# Varying a minibinder against an archease domain-containing protein

The target is an archease domain-containing protein from the Terrabacteria group.

Target sequence: MRSFEVINHTADVGILAHGSTLPELFETMAEGLFSFIVDAGSVESRVRLERRVEADDLEELLVAWLNSLITMLSAESFVPKTFVVDEVSENRLRATVHGEPVDPVRHRFRLDVKAATYHMLEISESGGGWSARVIFDV

Starting binder: MRVSEEELARRMRRVFGPGGESLIRYGREVAAEGTRAQYEKVMALLRRKLAKATDPEDRRALEAFMEELERRRAEHLRRAGR

Co-folded model of the target and the binder:
Amino acid sequence: MRSFEVINHTADVGILAHGSTLPELFETMAEGLFSFIVDAGSVESRVRLERRVEADDLEELLVAWLNSLITMLSAESFVPKTFVVDEVSENRLRATVHGEPVDPVRHRFRLDVKAATYHMLEISESGGGWSARVIFDV
Amino acid sequence: MRVSEEELARRMRRVFGPGGESLIRYGREVAAEGTRAQYEKVMALLRRKLAKATDPEDRRALEAFMEELERRRAEHLRRAGR
């Protein structure tokens, strides 16, 4: 079962996400992140882009994954809508991200997220599933 | 060696990506007021990155930042435990 919930911490915002598999956990966390940022109903999946991310361990990989998505929006003017993690291991991830270029007229943006952070960062596996907590700098 | 705030931010962004600047703030908070576990996790992350860093300026910035956090932690422990 995949799910996420929003958690608040001081002036920042965070997500506690769950997935039955590691790919689902990473997908679910990305879905949660963009639920803060933009109304998904205002975004269409017109384009797909491949993303490859590497890191030194799984927690760093999760932060790098989320920051690569934030960078797609902030630096590449691309709004992600759907996330498909094709491969993930402790050190690398390959994903297909569906979305479209920013349209200032159609897209309803909500919160500006600057970065995924290392604050209270955690990933755990138990009971045949995965959980993670990420705090975002807004 | 001293590293300016601007240089530290730039090097941390290089090493950690966008979350690197937030790690500066978080590391300082954790050193000053965090639990032992939080502090040790931050230091372990920094040590791992230092071990892999090849750019001399990145290495210098990581070392300087770790030294700063060690000083803040020592001050915290002195005030909290003394």

All structures and binding outcomes described here were predicted by computation, and none was measured.

## Arg25Phe and Lys52Trp

With Arg25Phe and Lys52Trp, the binder ranked worse than the starting design, which remained the template. Arg25 had formed a salt bridge with the target's Asp137, and Lys52 with its Asp56. Aromatic rings cannot supply those positive charges, but the variant had no reliable pose, and neither change could be blamed individually.

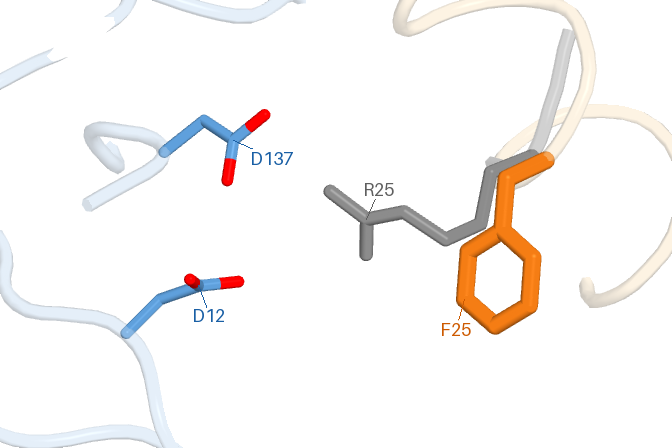
Arg25Phe overlaid on the earlier pose near target Asp12 and Asp137, with the old side chain gray, the new one orange and target residues blue. Only one of the repeated predictions is pictured each time, with dashes for its possible hydrogen bonds; the text counts only contacts that most of the models share.

## Gln38Glu

Gln38Glu left the ranking about where it was and was not kept. Neither side chain made steady contact from this spot on the binder's helix 3. Elsewhere, Arg25 lost its salt bridge to target Asp137, at no apparent cost.

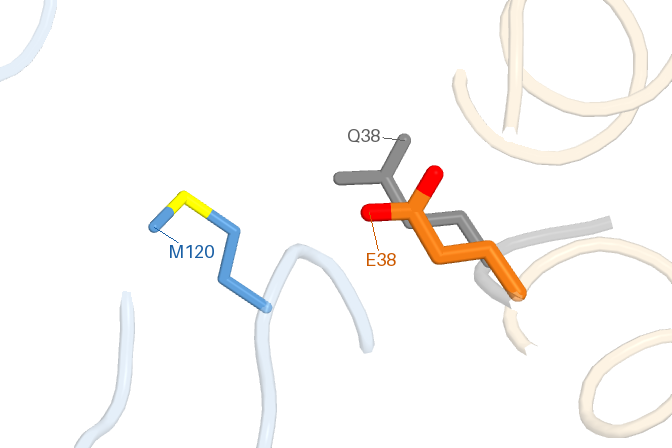
Gln38Glu beside the target's Met120.

## Pro18Lys, Ser22Val and Glu29Gly

Combining Pro18Lys, Ser22Val and Glu29Gly made binding far less likely, by the model. In the template, Pro18 rested against target Asn67, Ser22 lay against Thr117 and hydrogen-bonded to Asp137, and Glu29 grazed His119. Valine lacks serine's hydroxyl, and glycine can loosen a helix, so either may have contributed. No dependable pose emerged to tell.

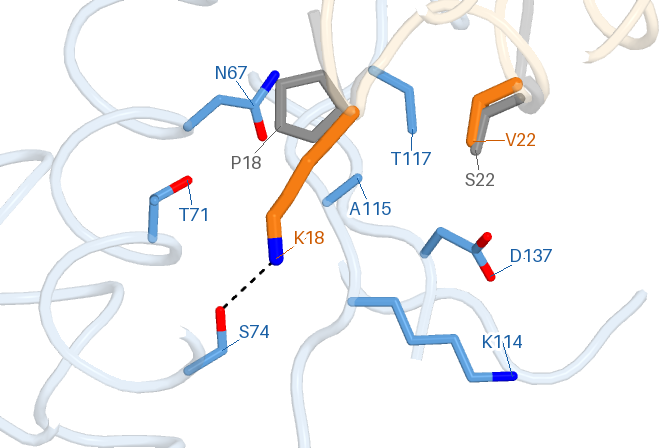
Pro18Lys and Ser22Val with target residues including Asn67, Thr117 and Asp137.

## Gly20Ala

The Gly20Ala variant ranked worse. Position 20, early in the binder's helix 2, had no steady contact with the target before or after. The binder's Tyr26 did lose a hydrogen bond to the backbone of target Met120, but the contacts offered no direct explanation.

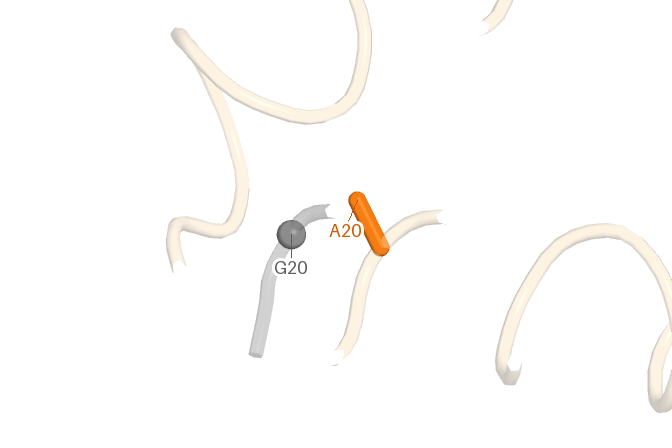
Gly20Ala, with no target residue close enough to draw.

## Lys52Arg

Swapping one positive residue for another, Lys52Arg, made little difference to the ranking, and lysine stayed. Arginine preserved both the packing and the salt bridge with target Asp56. Farther away, the binder's Ser22 and Arg25 let go of Asp137, and Tyr26 lost its bond to Met120, suggesting that these polar links were not individually decisive.

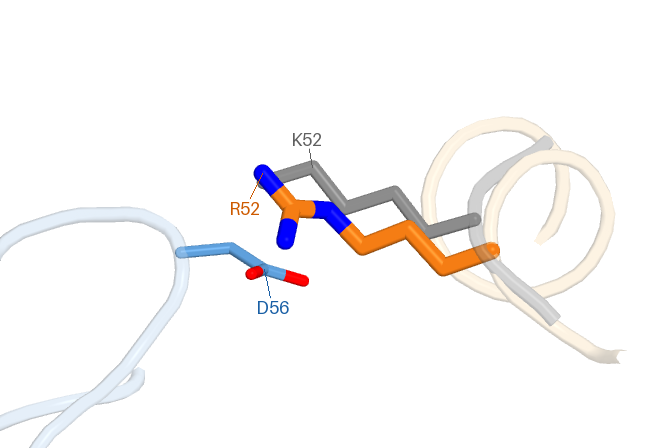
Lys52Arg next to the target's Asp56.

## Gly19Arg

Gly19Arg was predicted to destabilize the complex severely. The binder's Gly19, at the start of helix 2, sat just within reach of the target's Asn67, Ala115, Ala116 and Tyr118. A long, charged side chain probably could not fit in such close quarters, and the model found no convincing placement for the binder.

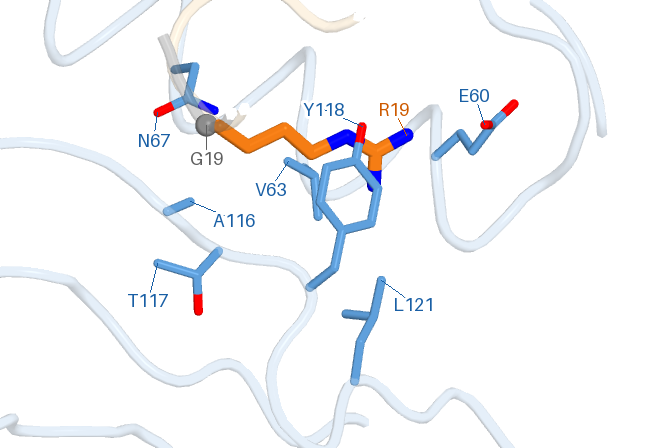
Gly19Arg overlaid on the earlier pose, among target residues including Val63, Asn67, Ala116 and Tyr118.

## Pro18Leu and Arg48Lys

Together, Pro18Leu and Arg48Lys ranked better, and this variant became the template. From the loop before helix 2, proline had packed only against target Asn67, whereas leucine also reached Ile70 and Ala115, nonpolar partners that suit its greasy side chain. On helix 3, Lys48 retained arginine's salt bridge to target Asp57 and added packing against Asp56. Either change, or both, could account for the gain.

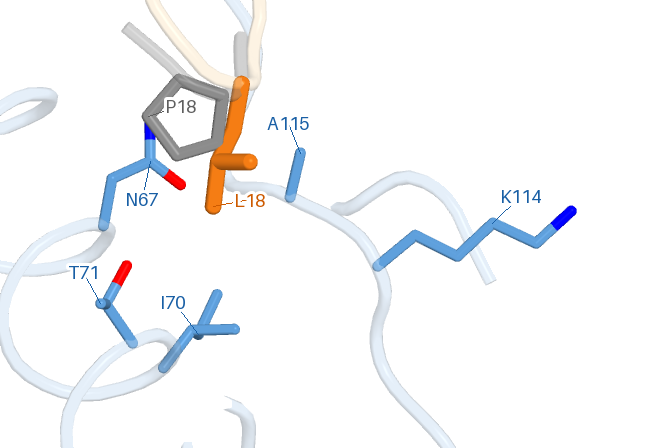
Pro18Leu with target residues including Asn67, Ile70 and Ala115.

## Glu33Ser

The ranking hardly moved with Glu33Ser, so the template stood. Neither glutamate nor serine engaged the target from this binder loop, which fits the indifference to losing a charge there.

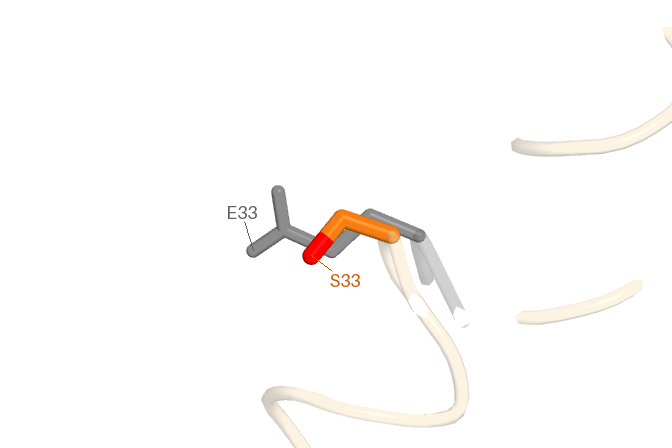
Glu33Ser, with no target residue within drawing range.

## Gly19Ala

Gly19Ala was predicted to stabilize the complex and was carried forward. Where glycine had only brushed its neighbors, alanine packed against the target's Tyr118. Given how poorly arginine fared here, the space seemed to have room for a methyl group but not for a long chain. Alanine also favors a helix more than glycine does, which may have helped.

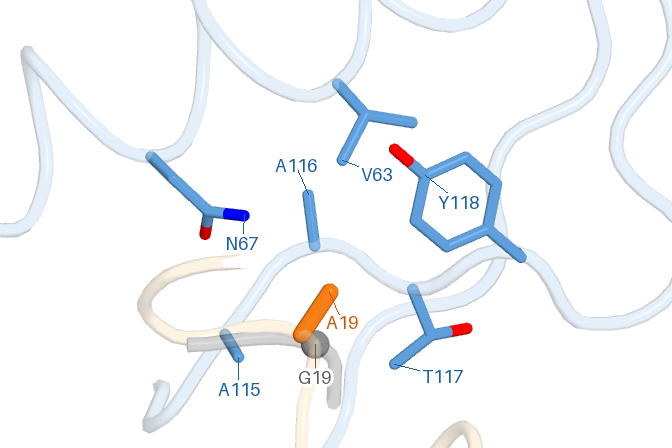
Gly19Ala with target residues including Asn67, Ala116 and Tyr118.

## Arg25Tyr, Tyr26Leu and Lys48Leu

A variant carrying Arg25Tyr, Tyr26Leu and Lys48Leu ranked far worse. It gave up the charges with which the binder's Arg25 and Lys48 had paired with target Asp137 and Asp57, along with the Tyr26 ring that lay against Tyr118 and His119. Disturbing helices 2 and 3 at once may have been too much, though without a trustworthy pose the losses could not be separated.

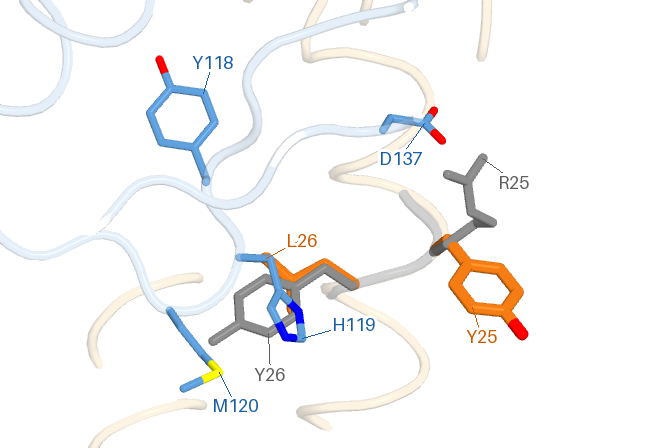
Tyr26Leu and Arg25Tyr overlaid on the earlier pose, near target Tyr118, His119, Met120 and Asp137.

## Ala37Arg, Asp58Ile and Met66Ile

By the model, Ala37Arg, Asp58Ile and Met66Ile made the binder more likely to bind, and all three entered the template. Ala37 on helix 3 had made no steady contact, but the longer, positive arginine formed a salt bridge with target Glu122. The binder's Tyr26 also regained its bond to the Met120 backbone, and Lys48 gained a salt bridge to Glu60.

Positions 58 and 66, on helix 4, had no steady target contact in either form. Arg37 was the most visible explanation, but the isoleucines might have acted through the binder's own fold, and none of the changes was tested alone.

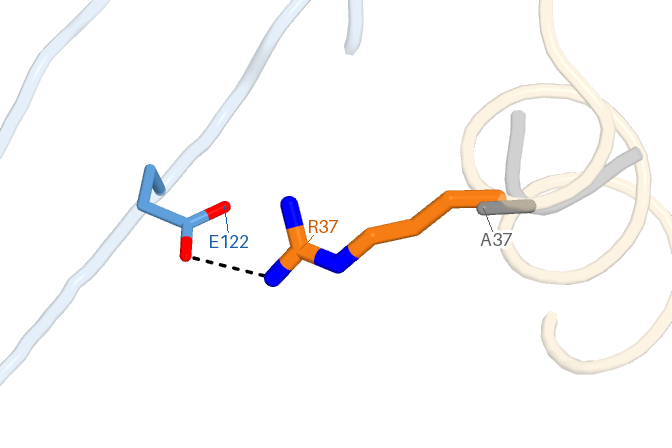
Ala37Arg and the target's Glu122.

## Arg25His, Leu45Met and Lys48Leu

Predicted binding fell sharply with Arg25His, Leu45Met and Lys48Leu, and no reliable pose remained. Arg25 had paired with target Asp137, Leu45 had packed against Glu60 and Tyr118, and Lys48 had bridged to Asp57 and Glu60. Both variants containing Lys48Leu fared very badly, consistent with a nonpolar residue being ill-suited to this acidic patch. Both also changed Arg25 and another interface residue, however, so the cause stayed uncertain.

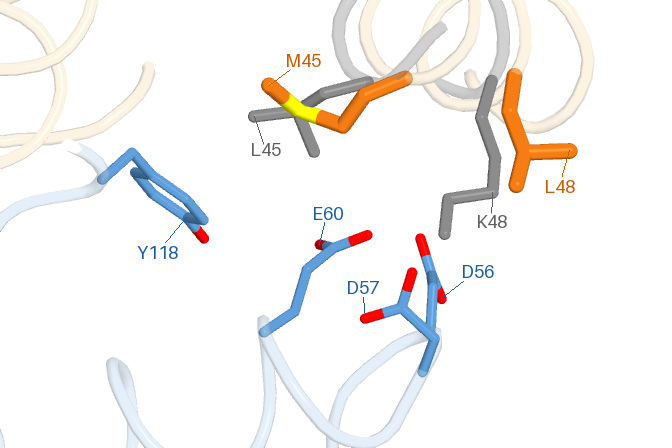
Leu45Met and Lys48Leu overlaid on the earlier pose, with target Asp56, Asp57, Glu60 and Tyr118.

## Tyr26Ser, Lys41His and Lys52Arg

The combination of Tyr26Ser, Lys41His and Lys52Arg ranked far below the template. Ser26 still touched target Tyr118 and hydrogen-bonded to its backbone, but lost tyrosine's contacts with His119 and Met120. Lys41 had formed salt bridges with target Glu59 and Glu122 and a hydrogen bond to the Leu121 backbone. The shorter, mostly neutral histidine instead hydrogen-bonded to Asp57 and leaned on Glu59 and Tyr118. Arg52 kept the bridge to Asp56.

The whole binder shifted. Its Ala19 and Ser22 found new partners, while Phe16 and Ala19 left target Tyr118 and Leu18 left Ile70. Since Lys52Arg alone had been harmless in an earlier template, the changes at 26 and 41 were the likelier causes.

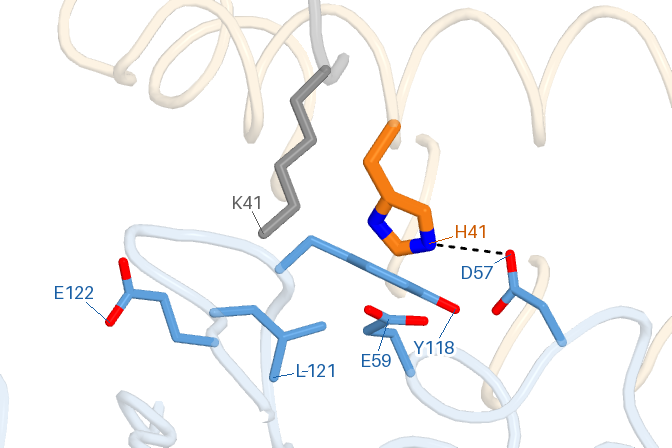
Lys41His with the target's Asp57, Glu59, Tyr118, Leu121 and Glu122.

## Arg25Ile

On its own, Arg25Ile ranked about level with the template and was not adopted. The salt bridge to target Asp137 disappeared and isoleucine found no steady partner, while the binder's Leu18 picked up contact with Ala115. The bridge thus looked dispensable, which suggests that losing it did not by itself explain the earlier poor variants that changed Arg25.

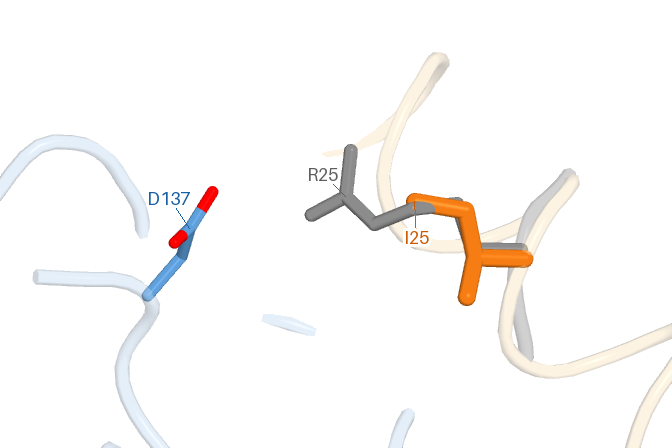
Arg25Ile beside the target's Asp137.

## Ser4Pro and Glu6Ala

Ser4Pro with Glu6Ala had no clear effect on predicted binding, and neither was kept. These positions, in the binder's opening loop and helix 1, made no steady target contact with either set of side chains.

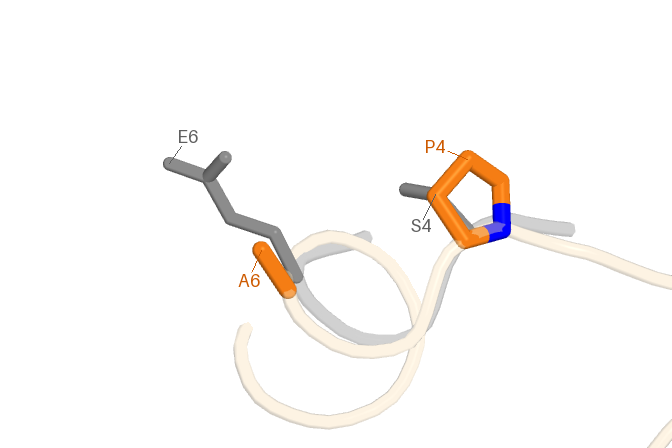
Ser4Pro and Glu6Ala, with no target residue near enough to show.

## Gln38Glu in the updated template

Tried in this background, Gln38Glu again ranked about the same and was left out. The binder's glutamine only skimmed target Met120, and glutamate made no steady contact, so there was apparently little to lose.

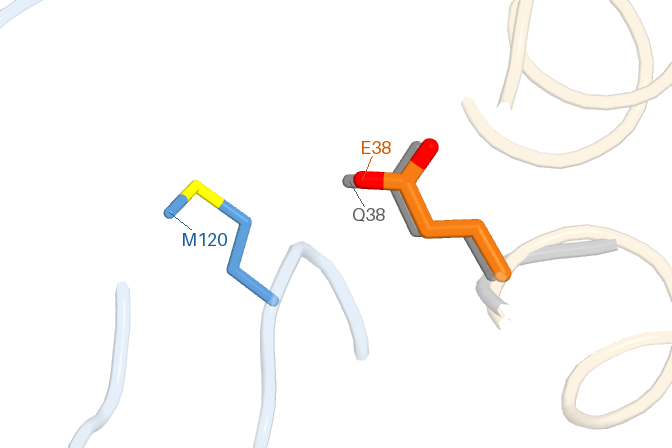
Gln38Glu near the target's Met120.

## Leu18Glu, Leu45Glu and Lys49Ala

Introducing Leu18Glu, Leu45Glu and Lys49Ala left the binder much less likely to bind, by the model, which could not place it with confidence. Leu18 had packed against target Asn67 and Ile70, Leu45 against Glu60 and Tyr118, and Lys49 had formed salt bridges with Asp56 and Glu60. The changes put negative charges into packing sites, one beside Glu60, and removed a positive charge from the acidic patch. Any of these could have hurt.

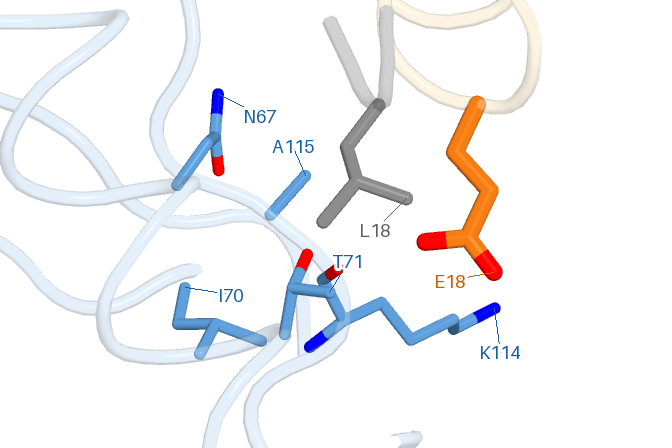
Leu18Glu overlaid on the earlier pose, with target residues including Asn67, Ile70 and Ala115.

## Lys41Ser

Lys41Ser was predicted to destabilize the complex, and the template was retained. Serine made no steady contact, forfeiting the salt bridges to target Glu59 and Glu122 and the hydrogen bond to the Leu121 backbone. New packing between the binder's Leu18 and target Ala115 did not compensate. Together with the histidine variant, this pointed to a need for length and positive charge at position 41.

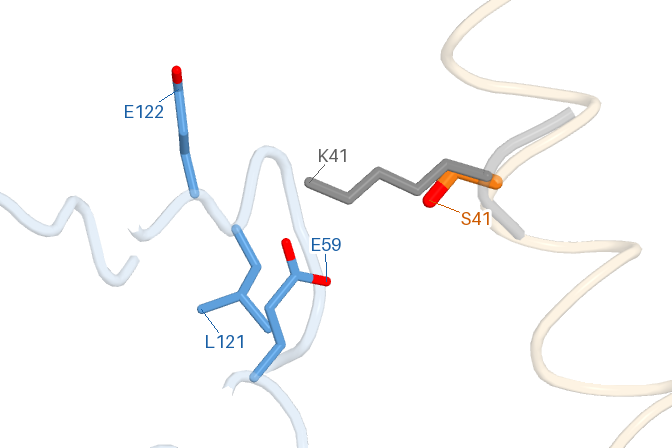
Lys41Ser with the target's Glu59, Leu121 and Glu122.

## What this target wants from a binder

The best design carried Pro18Leu, Gly19Ala, Ala37Arg, Arg48Lys, Asp58Ile and Met66Ile. It ranked far better than the start, and its predicted interface was confident.

Final binder: MRVSEEELARRMRRVFGLAGESLIRYGREVAAEGTRRQYEKVMALLRKKLAKATDPEIRRALEAFIEELERRRAEHLRRAGR

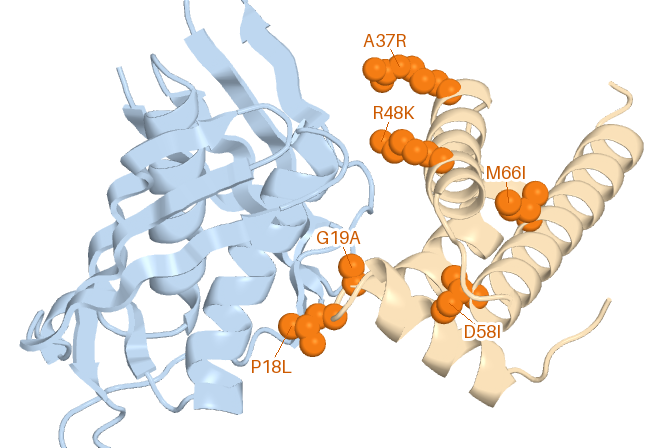
The final complex, with the target pale blue, the binder pale orange and side chains that differ from the start as orange spheres.

The predictions favor close packing around the target's Tyr118, supplied by the binder's Phe16, Ala19, Leu23, Tyr26 and Leu45, with Ser22 resting on neighboring Thr117. Position 19 did best with alanine, small enough for its tight space. The best design had an aromatic ring at 26, reaching target His119 and Met120, and a nonpolar leucine at 18, against Asn67 and Ile70. Those two preferences rest on combined changes, and Phe16 and Leu23 were never varied.

They also favor long, positive side chains along helix 3. Arg37 and Lys41 met the target's Glu122, with Lys41 also reaching Glu59, while Lys48, Lys49 and Lys52 faced the patch of Asp56, Asp57 and Glu60. The evidence was most direct for Lys41. Arginine served as well as lysine at 52, and the bridge from Arg25 to target Asp137 appeared optional.

By these predictions, a binder should avoid a long side chain at 19, a short, neutral one at 41, and alanine in place of Gly20. Less certainly, it should avoid charges at 18 or 45, losing the ring at 26, and removing the positive charges that face the acidic patch.